# Reading a minibinder interface, one mutant at a time

The target was UPF0102 protein D6689_01370, from Myxococcia.

Target sequence: MVRDRRLDAGRAAERVAVRYLRRKGLRIVARNVRLPSGEIDIVARDGDTLVFVEVRCRASGRWGTALDAIGPAKQHQVARVAEAYLTRHPASACRFDVVGVTGDVVVHIEDAFRPDDRAFARTW

Starting minibinder: MSLLEYLSLPRRSNFGSVSDLIKAYDEVLEKIAKENGGKISGEDFKRYLRNLREHIKEFEEKQKEQ

Folding the sequences together gives this model.
């Protein structure tokens, strides 16, 4: 079967992100979580903390490449998916991370944003 | 090296284009992350972005003065 080059790039970036997160001691508990409210690329655990991860892939080393701003609409979408996920999988804490991948280079933004939804106890 | 020291590095150079300036900041971001096991906090990343945007603005203003 012939693979789409765009799909291959996205799958490769996700694999790099998963490998990175595992090396840092996180446990991957779900991938490509799709709900009516949206999608989360990776759900992982860092101890008792549930970590919702957005993976970004850029072709070259510009702009801190994988780290284009997560706009308010995307933040809200991710927060709502996370809220739904937490209802069925309770955790003592959660956070939202971004993992940027350019080739083999990884930049991990820990605690990249805080939703202002009342479903989450913490704010910035 | 502190976040402030890293953010000073691009200011020690002259750039021929915005693209080269941005590349220098990409390198700084990677150095910050590398020192911290691949990580940068969301707070530090926001400071990084603010510094990048300010420097771009200054560069563009200098180009207009020419």
């Amino acid at each position: 079967m012939v693979r789409d080059r765009r799909l291959d790039a996205g799958r490769a970036a996700e694999r790099v992100a998963v490998r990175y997160l595992r090396r840092k001691g996180l446990r991957i508990v779900a991938r490509n979580v799709r709900l009516p409210s949206g999608e989360i690329d990776i759900v992982a655990r860092d101890g008792d903390t549930l970590v919702f991860v957005e993976v970004r892939c850029r072709a070259s080393g510009r702009w801190g490449t994988a780290l284009d701003a997560i706009g308010p609409a995307k933040q809200h979408q991710v927060a709502r998916v996370a809220e739904a996920y937490l209802t069925r999988h309770p955790a003592s804490a959660c956070r939202f991370d971004v993992v940027g991948v350019t080739g083999d280079v990884v930049v991990h933004i820990e605690d990249a944003f805080r939703p202002d939804d009342r479903a989450f106890a913490r704010t910035w | 090296m502190s976040l402030l020291e890293y953010l000073s590095l691009p200011r020690r150079s002259n750039f021929g284009s915005v693209s080269d300036l941005i590349k220098a900041y990409d390198e700084v971001l990677e150095k910050i992350a590398k020192e911290n096991g691949g990580k940068i906090s969301g707070e530090d990343f926001k400071r990084y972005l603010r510094n990048l945007r300010e420097h771009i603005k200054e560069f563009e203003e200098k180009q207009k003065e020419q």

All structures and outcomes here were computed, not measured, with each effect judged by comparing predicted interfaces.

## Mutant 1

The substitutions were I to N at position 22, D to E at 26, K to Y at 39 and Y to Q at 48. In the starting binder, the first baseline, I22 and D26 lay against target W63, K39 paired with target E110, and Y48 had no lasting contact.

The prediction was that binding went sharply down. No reliable pose emerged, and the baseline stayed. Losing a nonpolar contact and a charge pair together may have been responsible.

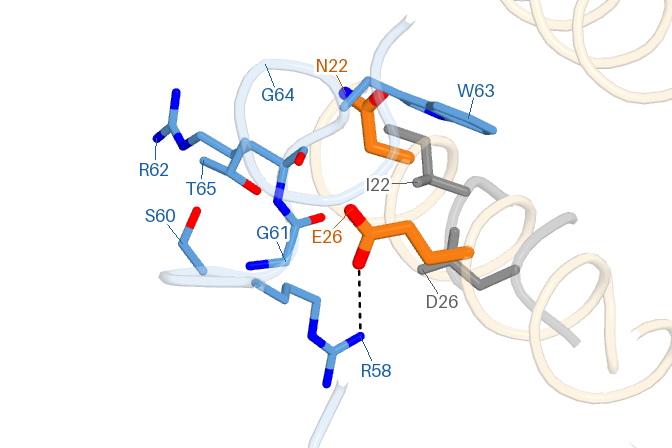
D to E at position 26 and I to N at 22, with old side chains gray, new ones orange, and target residues, including R62 and W63, blue. The close-ups each come from a single predicted structure, whose polar contacts are dashed; the description keeps to bonds found in a majority of the models.

## Mutant 2

This mutant combined S to D at position 19, A to V at 33, L to R at 49 and L to Y at 52. S19 had grazed target R62 and A33 had rested on target V107, while neither leucine made steady contact.

The variant was predicted to bind better, and all four substitutions entered the baseline. D19 and R49 formed salt bridges with target R62 and D68 respectively, Y52 settled against target G64, and V33 stayed on V107. Matching charges and covering more surface probably helped, though no single substitution can take the credit.

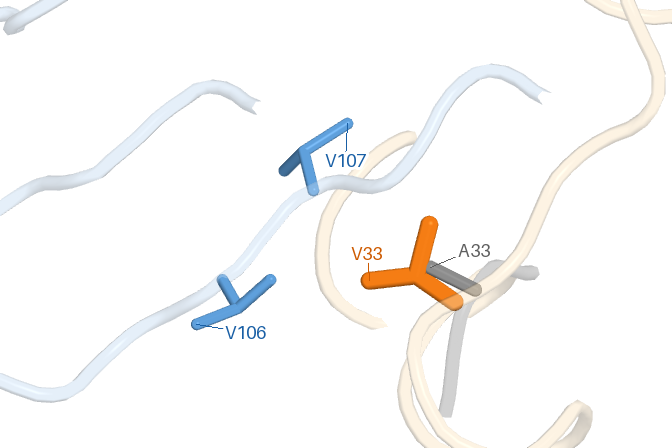
A to V at position 33, beside target V106 and V107.

## Mutant 3

Next came D to S at position 19, D to E at 26, G to L at 38 and R to H at 49. In the new baseline, D19, D26 and R49 paired with target R62, R58 and D68 respectively, and G38 hydrogen-bonded to the backbone of target H108.

With these changes, the binder was expected to bind far worse, so none was kept. L38 added contacts with target V106 and V107, and H49 hydrogen-bonded to target L67 and D68. But those salt bridges vanished, as did hydrogen bonds from binder E30 to target W63 and binder G37 to target K24. The losses apparently outweighed the gains.

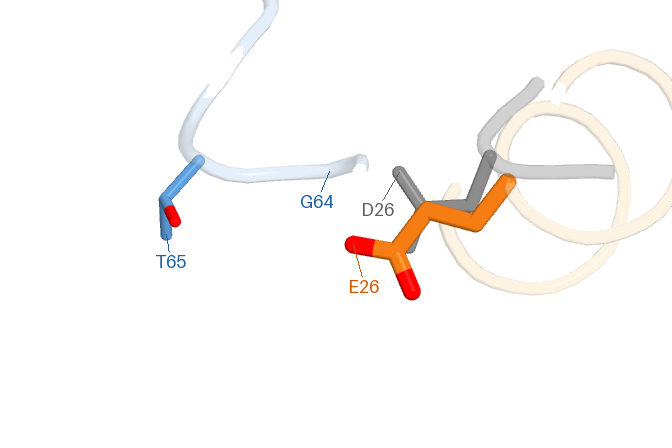
D to E at position 26 near target G64 and T65, with the old binder overlaid on the new pose.

## Mutant 4

The substitutions were P to I at position 10, I to L at 40, F to Y at 45 and Y to F at 48. I40 had paired its backbone with target H108 and E110 and leaned on I109, while F45 touched target L67 and I109. The others lacked stable contacts.

Predicted binding fell steeply, with no dependable pose, and the baseline held. The changes look conservative, but a shifted branch or an added hydroxyl may fit poorly against a snug nonpolar patch.

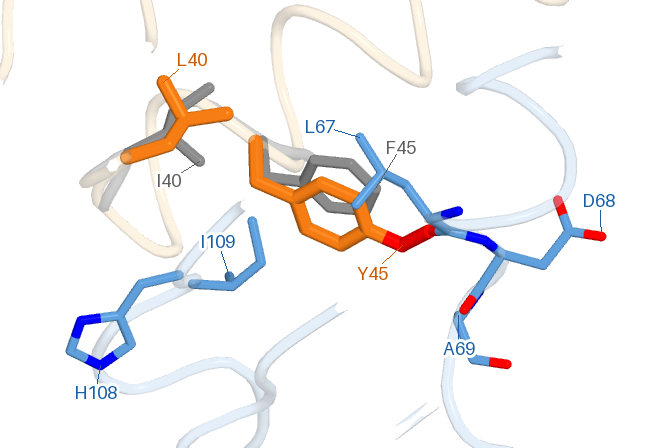
I to L at position 40 and F to Y at 45, near target L67 and I109.

## Mutant 5

This mutant carried D to P at position 26, L to F at 29, E to S at 30 and R to I at 53. D26, L29 and E30 had surrounded target W63, with both acids pairing with target R58. R53 had paired with target D68.

The variant was modelled as a much worse binder, could not be placed with confidence, and was dropped. Proline may have disturbed the binder's second helix, compounding the loss of charged partners.

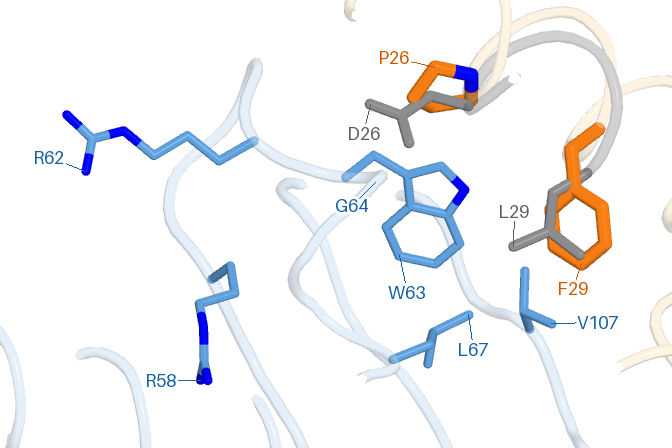
D to P at position 26 and L to F at 29, with target R58, W63 and V107.

## Mutant 6

Here the changes were I to Y at position 22, I to K at 40, S to E at 41 and G to A at 42. I22 had touched target R62. I40 and G42 had backbone bonds to the target's H108 to E110 strand, which S41 brushed.

Once these were made, the binder was predicted to bind far worse, leaving the baseline unchanged. Its pose was uncertain, but a charged lysine beside nonpolar target I109 is a plausible problem.

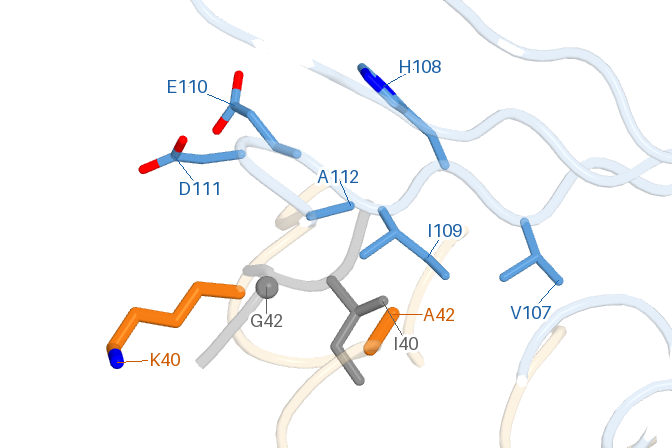
I to K at position 40 and G to A at 42, overlaid on the earlier pose beside target V107 through A112.

## Mutant 7

This set was D to S at position 19, K to A at 39, I to A at 40 and F to N at 45. D19 and K39 had paired with target R62 and E110, while I40 and F45 covered target I109.

The computed call was a large drop in binding, with no trustworthy pose, and the set was discarded. The smaller side chains probably gave up both charge pairing and hydrophobic burial.

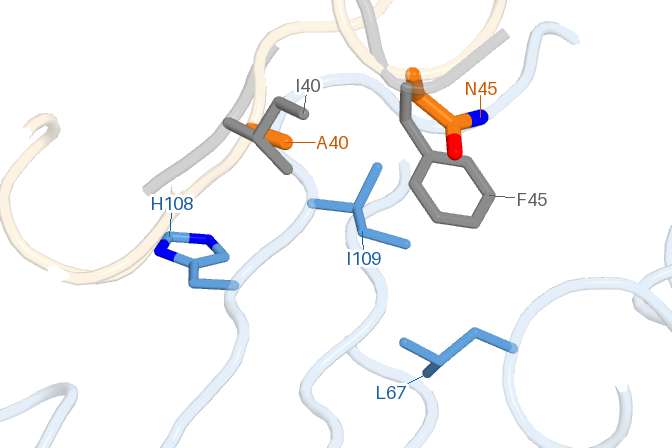
F to N at position 45 and I to A at 40, overlaid on the earlier pose near target L67, H108 and I109.

## Mutant 8

The substitutions were V to M at position 33, G to D at 37, I to S at 40 and F to I at 45. V33 had rested on target V107, and I40 and F45 on target I109. The G37 backbone had hydrogen-bonded to target Y20 and K24.

This variant was predicted to bind much worse and was set aside without a clear pose. Packing may have thinned, and the loop may have depended on glycine's unusual backbone freedom.

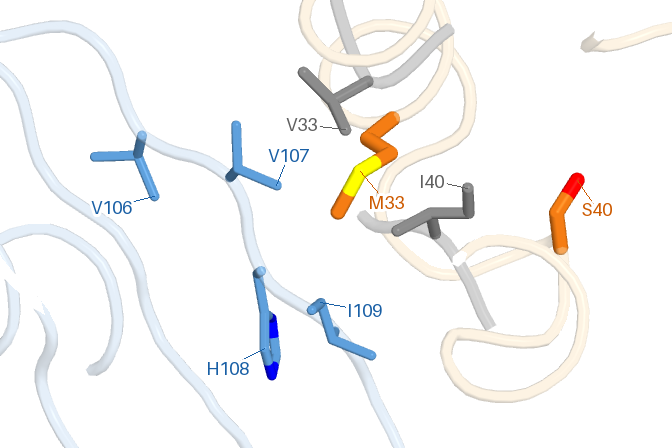
I to S at position 40 and V to M at 33, overlaid on the earlier pose by target V107 and I109.

## Mutant 9

Next were E to N at position 30, S to D at 41, F to L at 45 and R to A at 49. E30 had engaged target R58 and W63, S41 had skimmed the target strand, F45 had covered target L67 and I109, and R49 had paired with target D68.

So altered, the binder was expected to bind far worse, and the baseline remained. No convincing pose appeared, perhaps because neutral replacements could not form salt bridges and leucine covered less than phenylalanine.

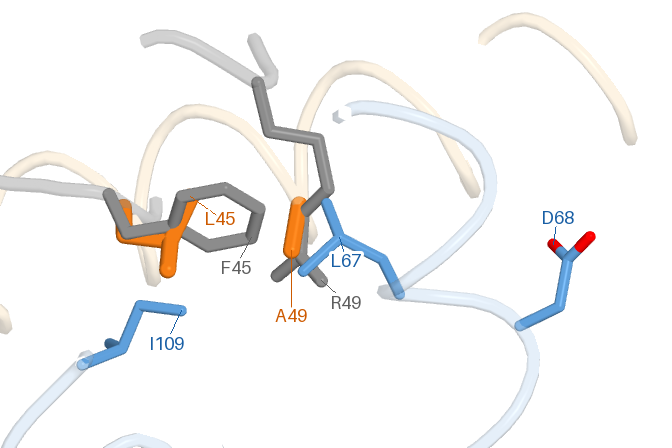
F to L at position 45 and R to A at 49, with target L67, D68 and I109.

## Mutant 10

This mutant joined E to D at position 30, G to A at 38, K to E at 39 and I to V at 40. E30 had reached target R58 and W63. The others had run along the target strand, where K39 paired with target E110.

Modelled binding was far down, with no settled pose, and nothing was retained. The reversed charge at 39 probably repelled E110, though the shorter side chains at 30 and 40 could also have mattered.

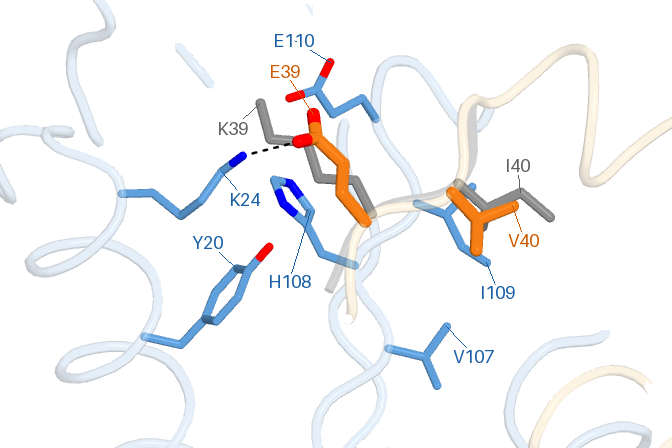
K to E at position 39 and I to V at 40, beside target H108, I109 and E110.

## Mutant 11

The changes were D to I at position 26, G to K at 37, F to M at 45 and R to S at 49. D26 and R49 had paired with target R58 and D68, G37 had bonded to target Y20 and K24, and F45 had lain on target L67 and I109.

The variant bound far worse in the prediction and was not kept. M45 held the same partners, but the pose shifted, I26 and S49 only grazed the target, and binder E30 lost its bonds to target R58 and W63. Eroded polar contacts are the likely cause.

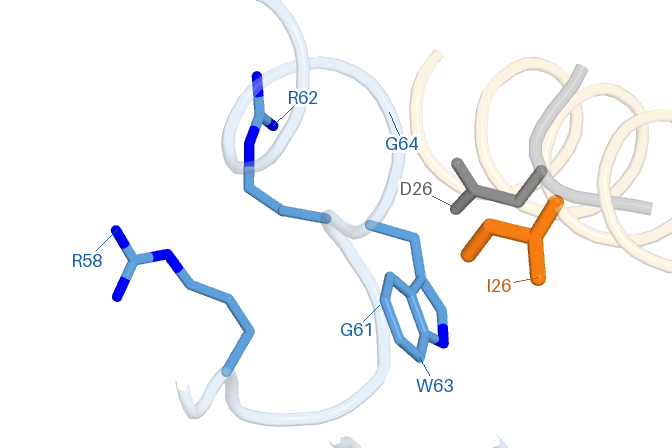
D to I at position 26, near target R58, G61 and W63.

## Mutant 12

This set was L to I at position 29, K to Y at 46, R to G at 49 and R to P at 53. L29 had touched target W63 and V107, K46 had brushed target A112, and both arginines had paired with target D68.

With these in place, the binder was predicted to bind much worse, and the baseline stood. The pose was unresolved. Glycine and proline both disfavor helices, so the binder's third helix may have suffered while also losing positive charge.

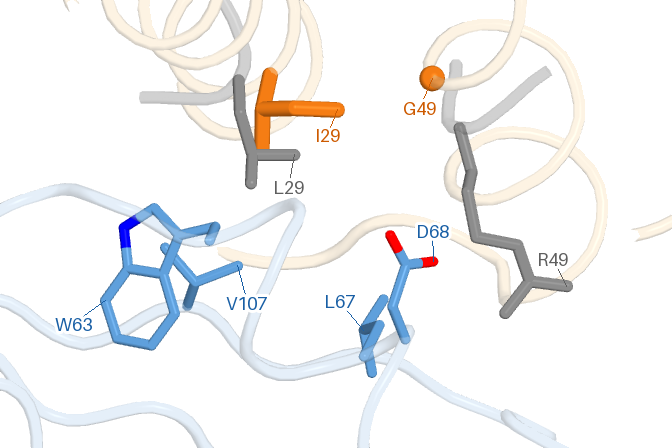
L to I at position 29 and R to G at 49, with target W63, D68 and V107.

## Mutant 13

The substitutions were P to V at position 10, R to K at 11, Y to W at 48 and R to K at 53. Of the old residues, only R53 had a steady partner, target D68.

The prediction was that binding went up, and all four joined the baseline. W48 lay against target W63 and G64, and K53 kept the salt bridge to D68, although binder R49 lost its own. V10 and K11 made no lasting contact. Tryptophan's larger ring plausibly reached surface that tyrosine could not, but it was not tested alone.

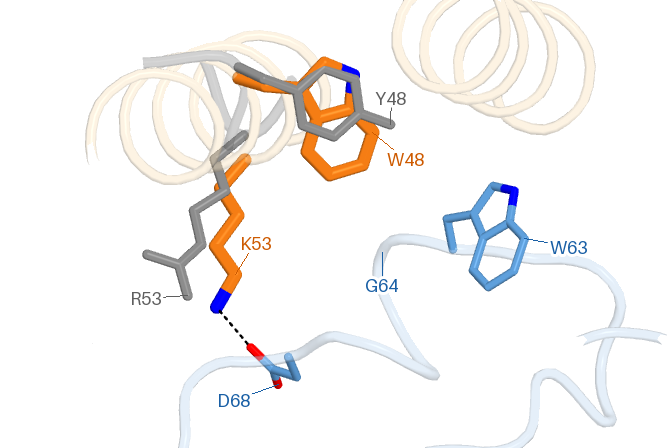
Y to W at position 48 and R to K at 53, with target W63, G64 and D68.

## Mutant 14

Next came D to Q at position 26, F to V at 45, R to H at 49 and K to Q at 53. In this baseline, D26 hydrogen-bonded to the backbone of target W63, F45 covered target L67 and I109, R49 touched target A69, and K53 paired with target D68.

The variant was computed to bind far worse, lacked a reliable pose, and was dropped. Valine may have left a gap, and glutamine could not replace lysine's charge.

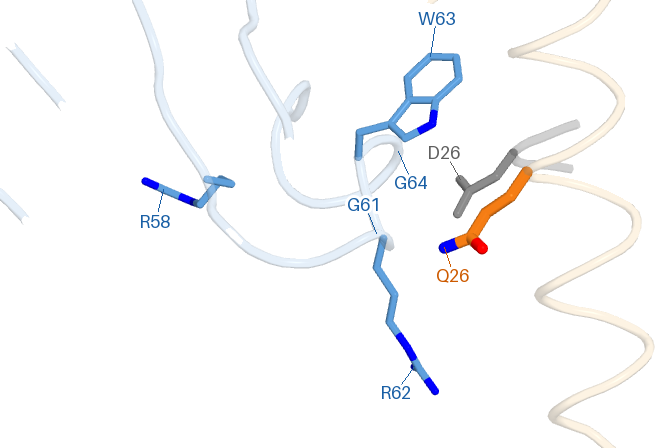
D to Q at position 26, near target R58, R62 and W63.

## Mutant 15

This mutant carried D to W at position 26, L to V at 29, E to H at 30 and S to H at 41. The first three had contacted target W63, with E30 also pairing with target R58. S41 had lightly touched the target strand.

After these changes, the binder was expected to bind much worse, so the baseline stayed. W26 lay on target W63 and L67, but V29, H30 and W48 all lost W63, the R58 pairing disappeared, and binder V33 left target V107. The new bulk may have displaced its neighbors.

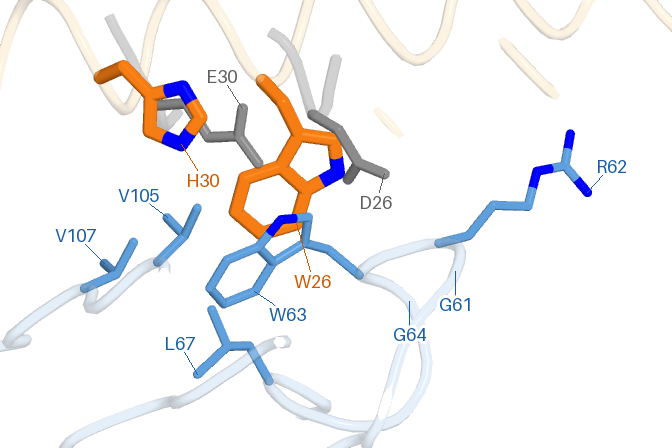
D to W at position 26 and E to H at 30, with target W63, L67 and V105.

## Mutant 16

The changes were D to N at position 19, E to N at 30, K to E at 39 and K to S at 53. The old residues had formed salt bridges with target R62, R58, E110 and D68 respectively.

Predicted binding dropped sharply, no credible pose remained, and the changes were discarded. Each removed or reversed a complementary charge, suggesting that these pairings mattered collectively.

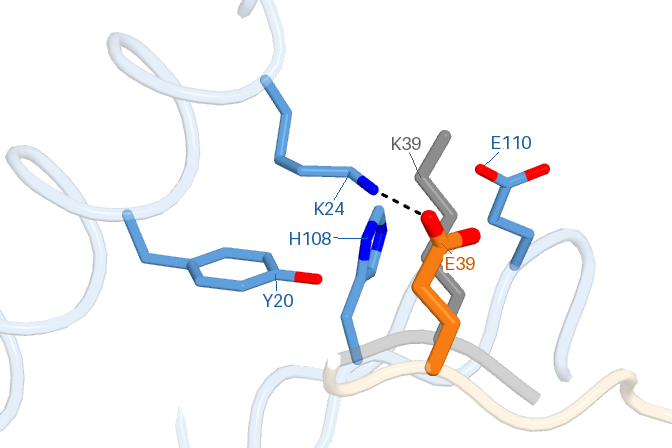
K to E at position 39, near target H108 and E110.

## Mutant 17

This set was V to W at position 33, G to E at 37, I to F at 40 and S to I at 41. V33 and I40 had sat on target V107 and I109, G37 had bonded to target K24, and S41 had made only glancing contact.

The variant was predicted to bind far worse and was not adopted. Its placement was uncertain, but large aromatic rings may have kept the binder and target strands from pairing.

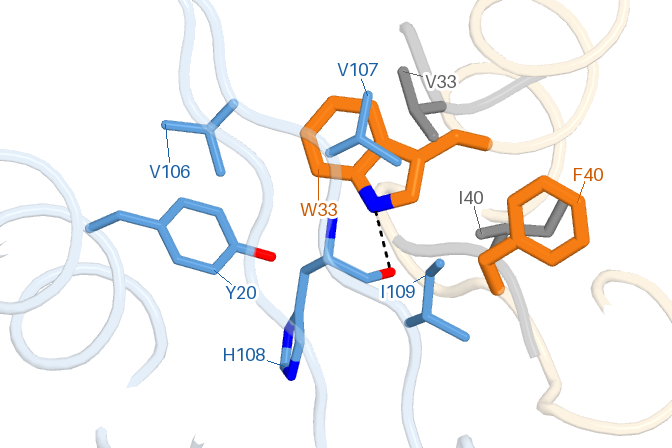
I to F at position 40 and V to W at 33, beside target V107, H108 and I109.

## Mutant 18

The substitutions were D to Q at position 26, L to A at 29, G to L at 37 and G to A at 38. D26 and L29 had contacted target W63, and the glycine backbones had bonded to target K24 and H108.

With these made, the binder was modelled to bind far worse, without a firm pose, and the baseline held. Reduced packing around W63 and a less accommodating loop are both possible reasons.

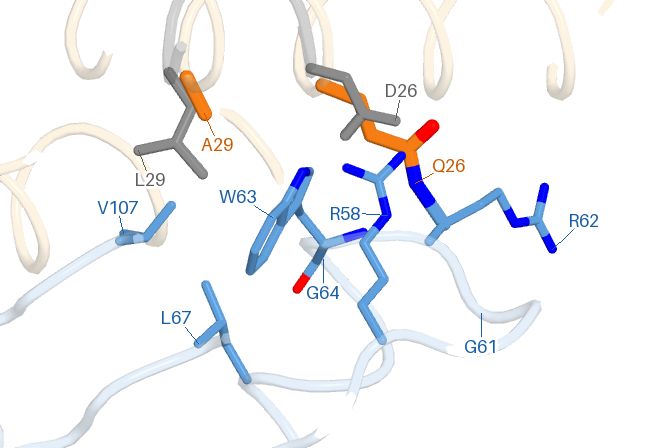
D to Q at position 26 and L to A at 29, with target R58, W63 and V107.

## What this target wants from a binder

The best design was mutant 13, which also carried the substitutions of mutant 2. It had a confidently modelled interface and was predicted to bind far better than the start.

Final sequence: MSLLEYLSLVKRSNFGSVDDLIKAYDEVLEKIVKENGGKISGEDFKRWRRNYKEHIKEFEEKQKEQ

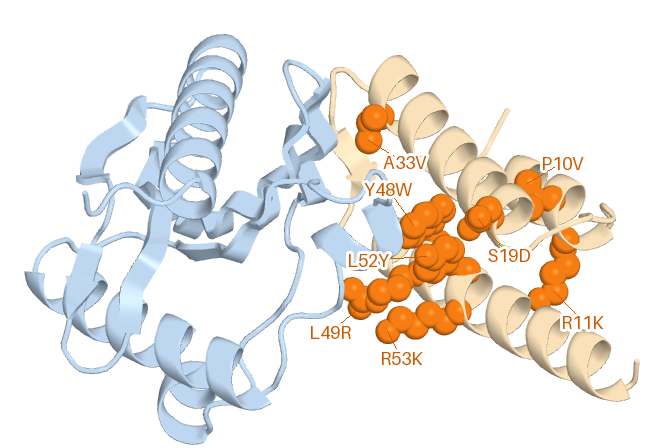
The final complex, with the target pale blue, the binder pale orange, and side chains that differ from the start as orange spheres.

The predictions favor a binder whose backbone at positions 38, 40 and 42 pairs with target H108 and E110. Around that pairing, they favor well-fitted nonpolar side chains: binder L29 and V33 on target V107, I40 on target I109, and F45 on target L67 and I109. Target W63 and G64 offer another patch, met by binder D26, L29, E30 and the aromatic W48 and Y52.

They also favor matched charges, with acids at binder positions 19 and 30 facing target R62 and R58, and bases at 39 and 53 facing target E110 and D68.

Substitutions always came in groups, so these preferences are inferences. Still, every mutant that replaced binder D26, L29, E30, G37, G38, K39, I40 or F45 fared far worse, even when the swap was conservative. The predictions argue against stripping or reversing paired charges, putting proline in the contacting helices, replacing the loop glycines, or resizing the side chains that cover target I109.